Mutations in an antibody Fv against a sensor histidine kinase

The target is a sensor histidine kinase from Actinomycetota.

Target sequence: MHCRLHTNGTPVALPSSYEVALLRAAQTSLSNVTRHARASTAVVTLGYLDTEVTLDIYDDGTGFDPTAVRPAPDGSGYGLTGLRERITALGGSMAVESAPGDGTAVAIRLPLTPEEIR

Starting Fv, numbered sequentially along each chain: VH: QVQLQQSGPRLVRPSQTLSLTCAISGDSITNENAYWSWIRQSPSRGLEWLGRTDANDPRRNKYAVSVESRITVNPDTSRNQFTLQLNSVTPEDTALYYCARTDKTKSGPRYIDYWGQGTLVTVSS VL: QSALTQPASVSGSPGQSITISCTGTSSNIGRGLGVHWYQQHPDKAPKVLLYEVDERPSGVSSRFSGSKSGNTASLTISGLQAEDQADYHCQSYEFRRGAVFGGGTKLTVL

All structures and binding changes described here are computed predictions, and none has been checked by measurement.

1. With aspartate in place of heavy-chain Lys106, predicted affinity decreases. The lysine has no lasting contact with the target, and the variant cannot be placed reliably, so no particular lost interaction explains the result. The charge reversal may be ill suited to a site rich in acidic residues.

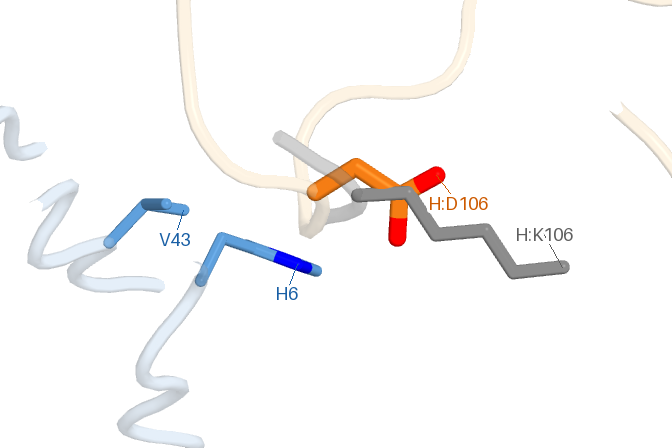
Aspartate in place of heavy-chain Lys106, overlaid on the parent's pose near target His6 and Val43, with the old side chain gray, the new one orange and target residues blue. In every panel, a dashed line is a polar contact in that particular model; some don't hold up in repeat predictions, and the text doesn't count them.

2. Glutamate in place of heavy-chain Arg60 leaves computed binding about the same. The arginine forms a salt bridge with target Asp60 and hydrogen bonds to the backbone of target Arg38 and Asp60. Glutamate instead rests against target Gly101, while the backbone of light-chain Arg96 gains a hydrogen bond to target Asp102. Gains may offset losses, and the mutation is not kept.

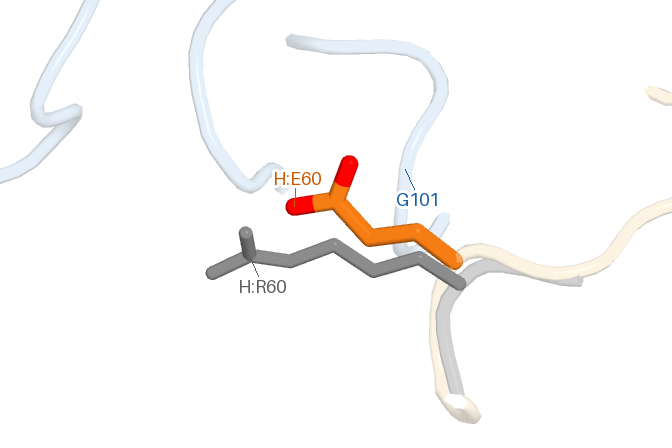
Glutamate in place of heavy-chain Arg60 beside target Gly101, with the parent overlaid on the new pose.

3. Threonine in place of heavy-chain Lys104, together with arginine in place of heavy-chain Gly108, is computed to be unfavorable. In the parent, the lysine pairs with target Asp60 and the glycine grazes target Val43. The variant has no dependable bound structure. Removing the salt bridge may contribute, but the two mutations' effects cannot be separated here.

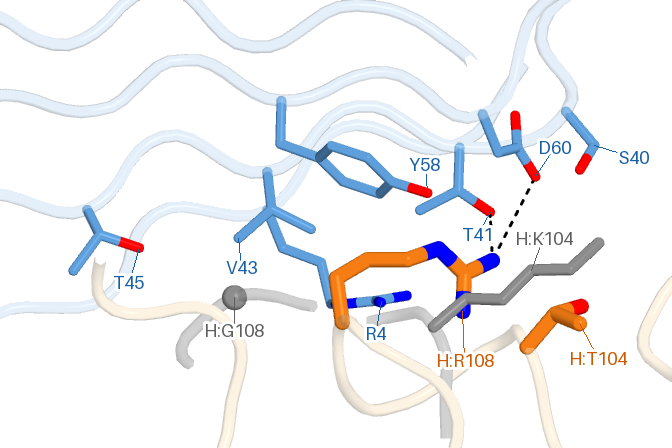
Threonine and arginine in place of heavy-chain Lys104 and Gly108, with target Val43, Tyr58 and Asp60.

4. Arginine in place of light-chain Tyr93 makes predicted binding weaker. The tyrosine lies against target Asp102 and hydrogen bonds to it, whereas the variant's placement is uncertain. Heavy-chain Arg52, Lys62 and Arg110 already pair with that aspartate, so another cation may offer less than a well-positioned hydroxyl.

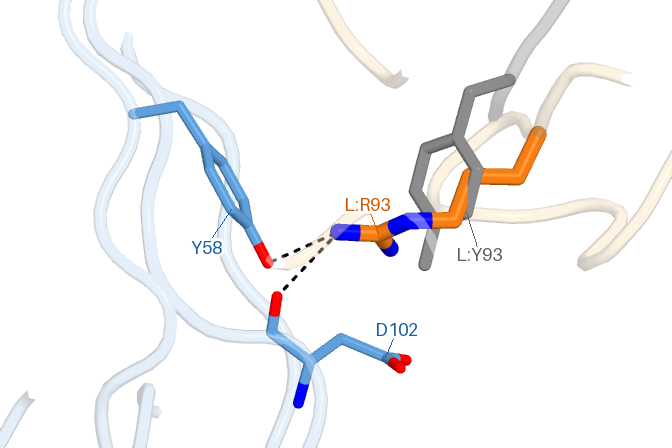
Arginine in place of light-chain Tyr93, with target Tyr58 and Asp102.

5. With isoleucine in place of heavy-chain Lys104 and arginine in place of light-chain Gly32, computed binding goes down sharply. No convincing complex emerges. Isoleucine cannot keep the salt bridge to target Asp60, and arginine may be too large where glycine just brushes target Asp56 and Arg109. Either or both could be responsible.

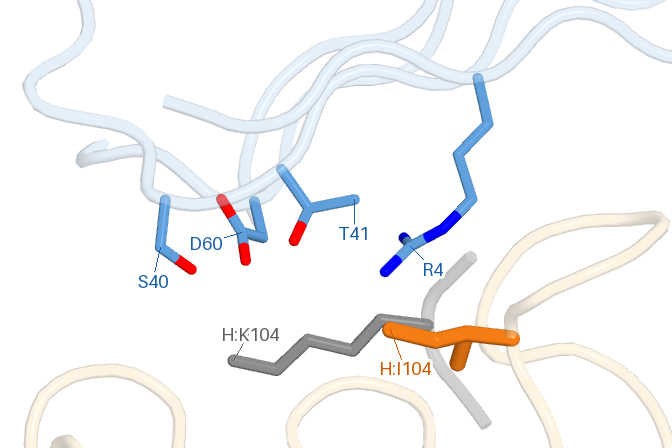
Isoleucine in place of heavy-chain Lys104, with target Arg4, Thr41 and Asp60.

6. With aspartate in place of light-chain Asn28 and serine in place of light-chain Asp54, predicted affinity increases. Position 28 has no persistent target contact before or after, and position 54 trades a marginal contact with target Asn8 for one with Leu49. Light-chain Leu33, however, gains packing against target Thr45 and Leu49 and a backbone hydrogen bond to target Asp56. The benefit seems indirect and cannot be assigned to either mutation alone. This variant becomes the parent.

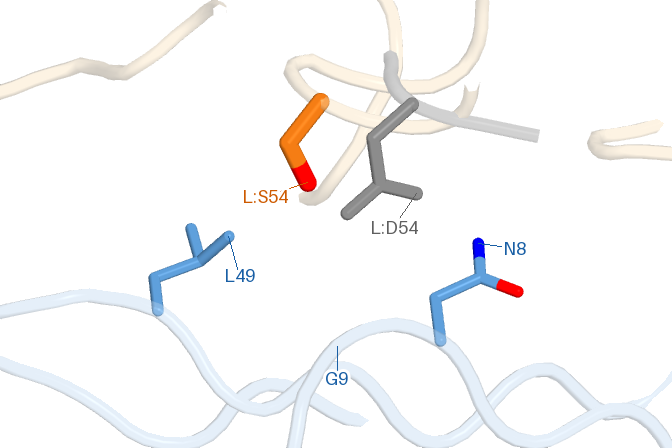
Serine in place of light-chain Asp54, with target Asn8, Gly9 and Leu49.

7. Tyrosine in place of light-chain Phe95 has a negative predicted effect. Both rings lie against target Glu97, Ser98, Asp102 and Ala105, but tyrosine loses the contact with target Thr104 and a backbone hydrogen bond to Glu97. Heavy-chain Glu32 also loses its hydrogen bond to target His2. The added hydroxyl may disturb a close fit.

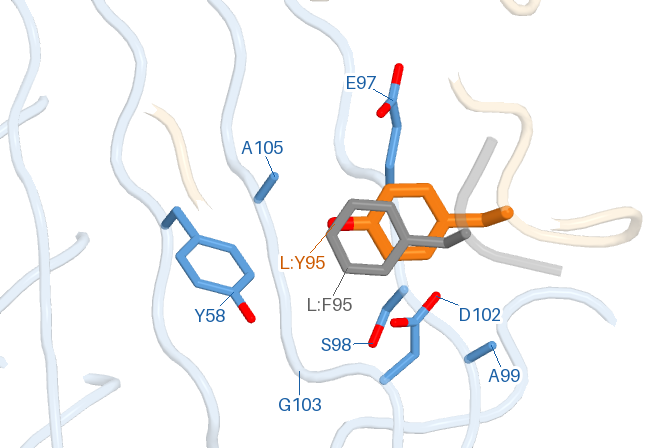
Tyrosine in place of light-chain Phe95, with target Glu97, Ser98, Asp102 and Ala105.

8. Tyrosine in place of light-chain Leu33, combined with lysine in place of light-chain Phe95, is computed to be strongly unfavorable. The leucine meets target Thr45 and Leu49, and the phenylalanine covers the patch around target Glu97 and Ala105. The variant cannot be positioned with confidence, plausibly because two hydrophobic contacts are altered at once.

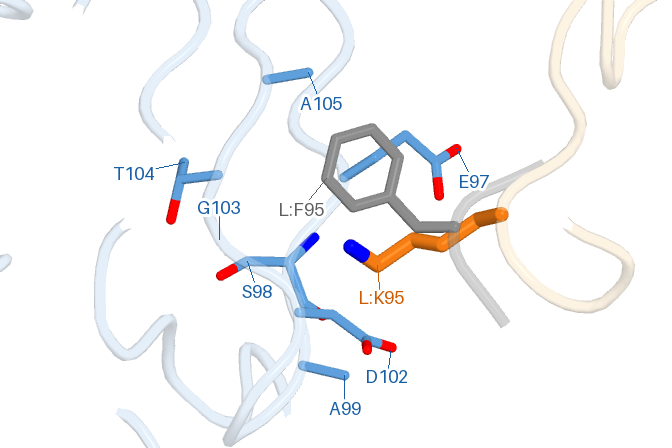
Lysine in place of light-chain Phe95, with target Glu97, Asp102 and Ala105.

9. With tyrosine in place of light-chain Gly30 and asparagine in place of light-chain Tyr93, predicted binding is weaker. The new tyrosine leans on target Ser93 and Arg109 but lacks glycine's backbone hydrogen bond to the latter. Asparagine, perhaps too short, loses hold of target Asp102. Heavy-chain contacts with target His2, Arg4 and Arg38 also disappear, so the cost may be spread across the interface.

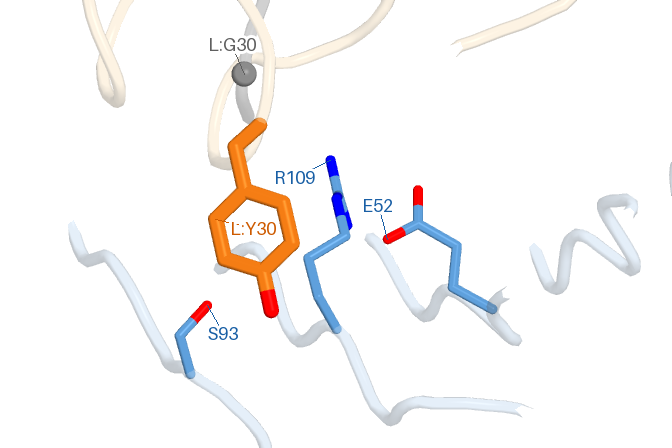
Tyrosine in place of light-chain Gly30, with target Glu52, Ser93 and Arg109.

10. Tryptophan in place of heavy-chain Arg60 greatly decreases predicted affinity. Contacts with target Arg38 and Asp60 give way to packing against target Thr62, Pro100 and Gly101, and the Fv shifts. Heavy-chain Tyr35 gains a hydrogen bond to the backbone of target Gly101, while heavy-chain Lys62 loses its packing against target Asp102. Since glutamate is tolerated here, the ring's bulk is a likelier cause than the missing positive charge.

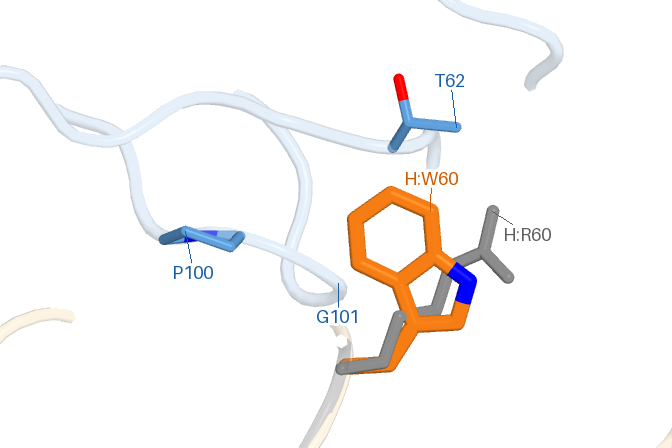
Tryptophan in place of heavy-chain Arg60 near target Thr62, Pro100 and Gly101, with the parent overlaid on the new pose.

11. With serine in place of heavy-chain Gly108, computed binding goes down. Glycine makes glancing contact with target Tyr58, and serine finds no consistent partner. So small a difference in contacts does not explain the result.

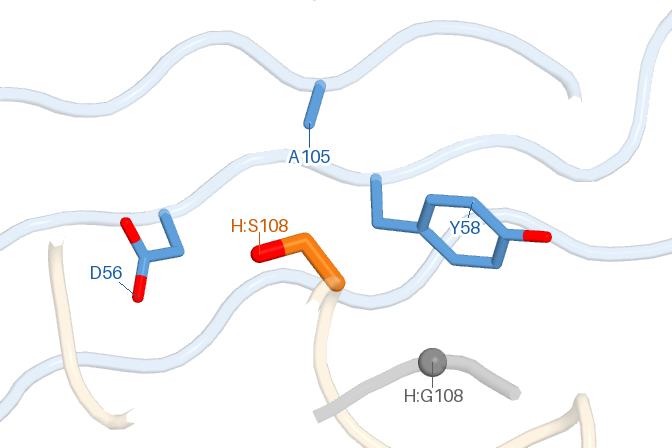
Serine in place of heavy-chain Gly108, with target Asp56, Tyr58 and Ala105.

12. Arginine in place of heavy-chain Gly108 makes predicted binding stronger. Where glycine only skims target Tyr58, arginine lies along target Asp56, Tyr58 and Ala105 and forms salt bridges with Asp56 and Glu97. Heavy-chain Lys106 and light-chain Leu33 gain contacts with target His6 and Asn8, respectively. Hydrogen bonds to target His2 and Arg38 are lost, but so is a potentially repulsive approach of heavy-chain Arg59 to Arg38. A long cation appears to suit this acidic patch, which suggests that the loss in variant 3 reflects its other mutation or its different parent. This variant becomes the parent.

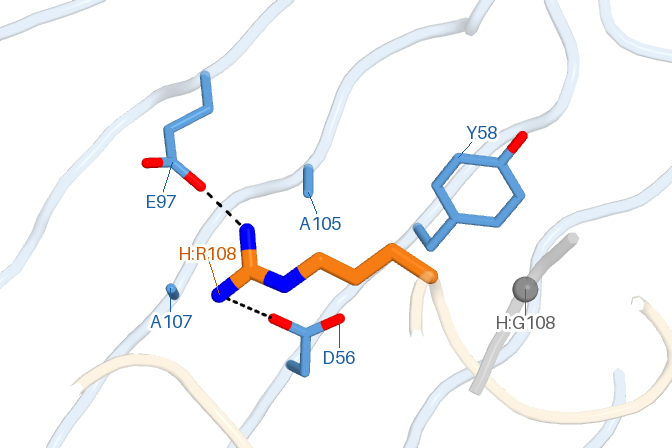
Arginine in place of heavy-chain Gly108, with target Asp56, Tyr58, Glu97 and Ala105.

13. For glutamate in place of heavy-chain Thr105, the predicted effect is negative. Threonine has only faint contact with target Val43. Glutamate makes a backbone hydrogen bond to target Arg4, but heavy-chain Lys106 and light-chain Glu52 both lose their contacts with target His6, which may outweigh the gain.

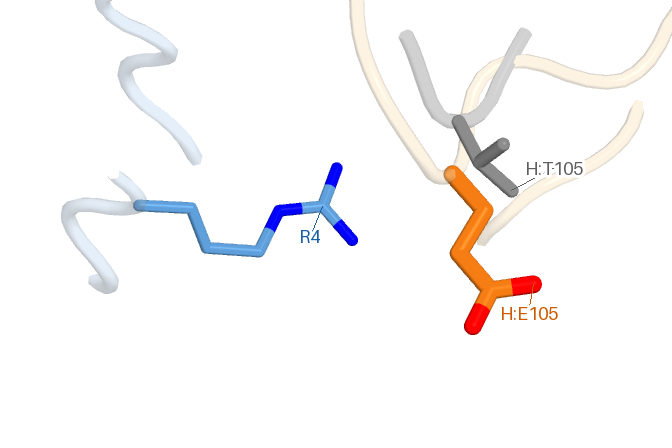
Glutamate in place of heavy-chain Thr105, with target Arg4.

14. With lysine in place of heavy-chain Arg108, predicted affinity decreases steeply. Lysine keeps neither the packing nor the salt bridges to target Asp56 and Glu97, and heavy-chain Arg59 again approaches target Arg38. Charge alone seems insufficient: arginine's longer reach and broad guanidinium group probably let it span both carboxylates.

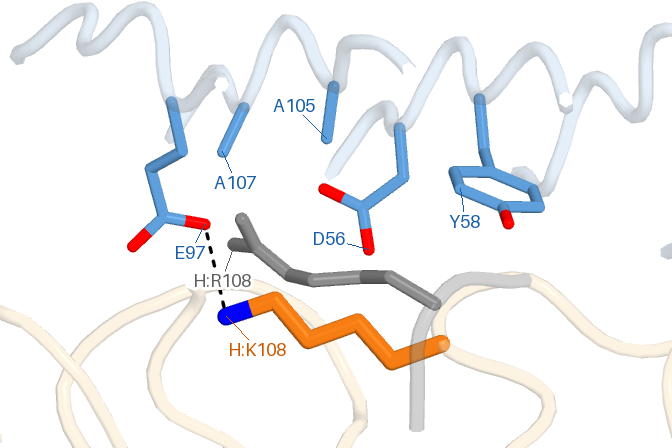
Lysine in place of heavy-chain Arg108, with target Asp56, Tyr58 and Glu97.

15. Glutamate in place of heavy-chain Lys106, with histidine in place of heavy-chain Arg110, is computed to be highly unfavorable. Position 106 leaves target His6 for Thr41 and a salt bridge with Arg4, while histidine retains the hydrogen bond to target Tyr58. The Fv moves, gaining light-chain contacts with target Gly103 and Arg109. However, heavy-chain Arg108 loses its salt bridge to target Glu97, and packing is lost at target Asp60 and Asn8. The rearrangement may cost more than it returns, though neither mutation is tested alone.

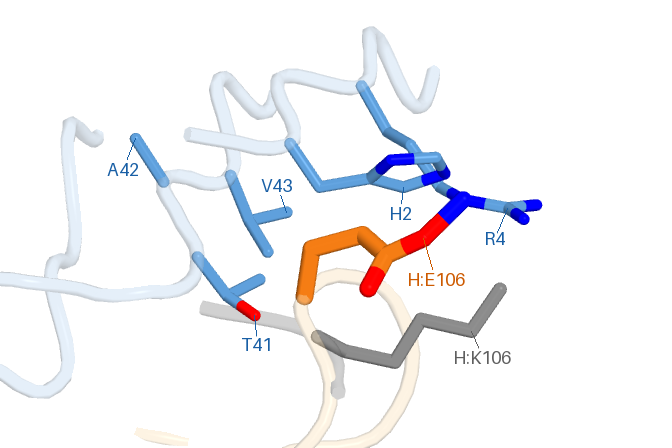
Glutamate in place of heavy-chain Lys106 near target Arg4 and Thr41, with the parent overlaid on the new pose.

16. With glutamate in place of heavy-chain Thr105 and aspartate in place of heavy-chain Lys106, predicted binding is much weaker. The parent's threonine grazes target Val43 and its lysine rests on target His6, but the variant has no trustworthy bound arrangement. Each mutation is also computed to be unfavorable alone, suggesting that this loop tolerates negative charge poorly.

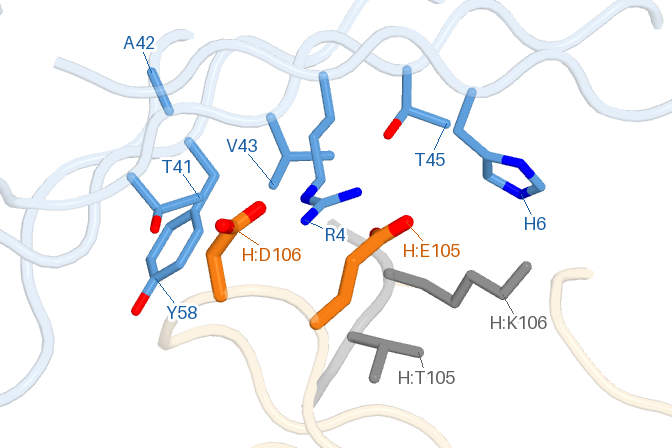
Glutamate and aspartate in place of heavy-chain Thr105 and Lys106, overlaid on the parent's pose near target Arg4, His6 and Val43.

The best design is variant 12, carrying aspartate in place of light-chain Asn28, serine in place of light-chain Asp54 and arginine in place of heavy-chain Gly108. Its predicted binding is far stronger than that of the starting Fv, and its interface is modelled with moderate confidence.

Final Fv: VH: QVQLQQSGPRLVRPSQTLSLTCAISGDSITNENAYWSWIRQSPSRGLEWLGRTDANDPRRNKYAVSVESRITVNPDTSRNQFTLQLNSVTPEDTALYYCARTDKTKSRPRYIDYWGQGTLVTVSS VL: QSALTQPASVSGSPGQSITISCTGTSSDIGRGLGVHWYQQHPDKAPKVLLYEVSERPSGVSSRFSGSKSGNTASLTISGLQAEDQADYHCQSYEFRRGAVFGGGTKLTVL

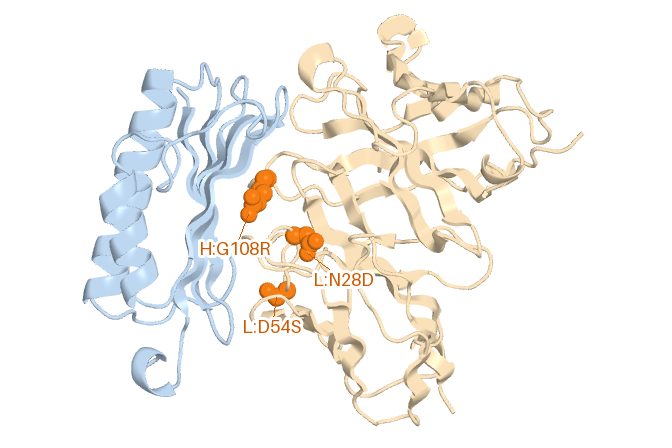
The final complex, with the target pale blue, the Fv pale orange and the side chains that differ from the start as orange spheres.

The predictions favor a binder that meets the target's acidic residues with well-placed cations. Heavy-chain position 108 calls for arginine, which bridges target Asp56 and Glu97 as glycine, serine and lysine do not. Light-chain Arg31 also pairs with target Glu97, while heavy-chain Arg52 and Lys62 engage target Asp102 alongside a hydrogen bond from light-chain Tyr93. For packing, the models favor light-chain Phe95 near target Ala105 and light-chain Leu33 against target Leu49, the latter apparently helped by the light-chain Asp28 and Ser54 combination.

The predictions disfavor acidic residues at heavy-chain positions 105 and 106, tryptophan at heavy-chain position 60, and the tested replacements of light-chain Tyr93 and Phe95. Heavy-chain Lys104 may also be worth keeping, although that evidence comes only from paired mutations.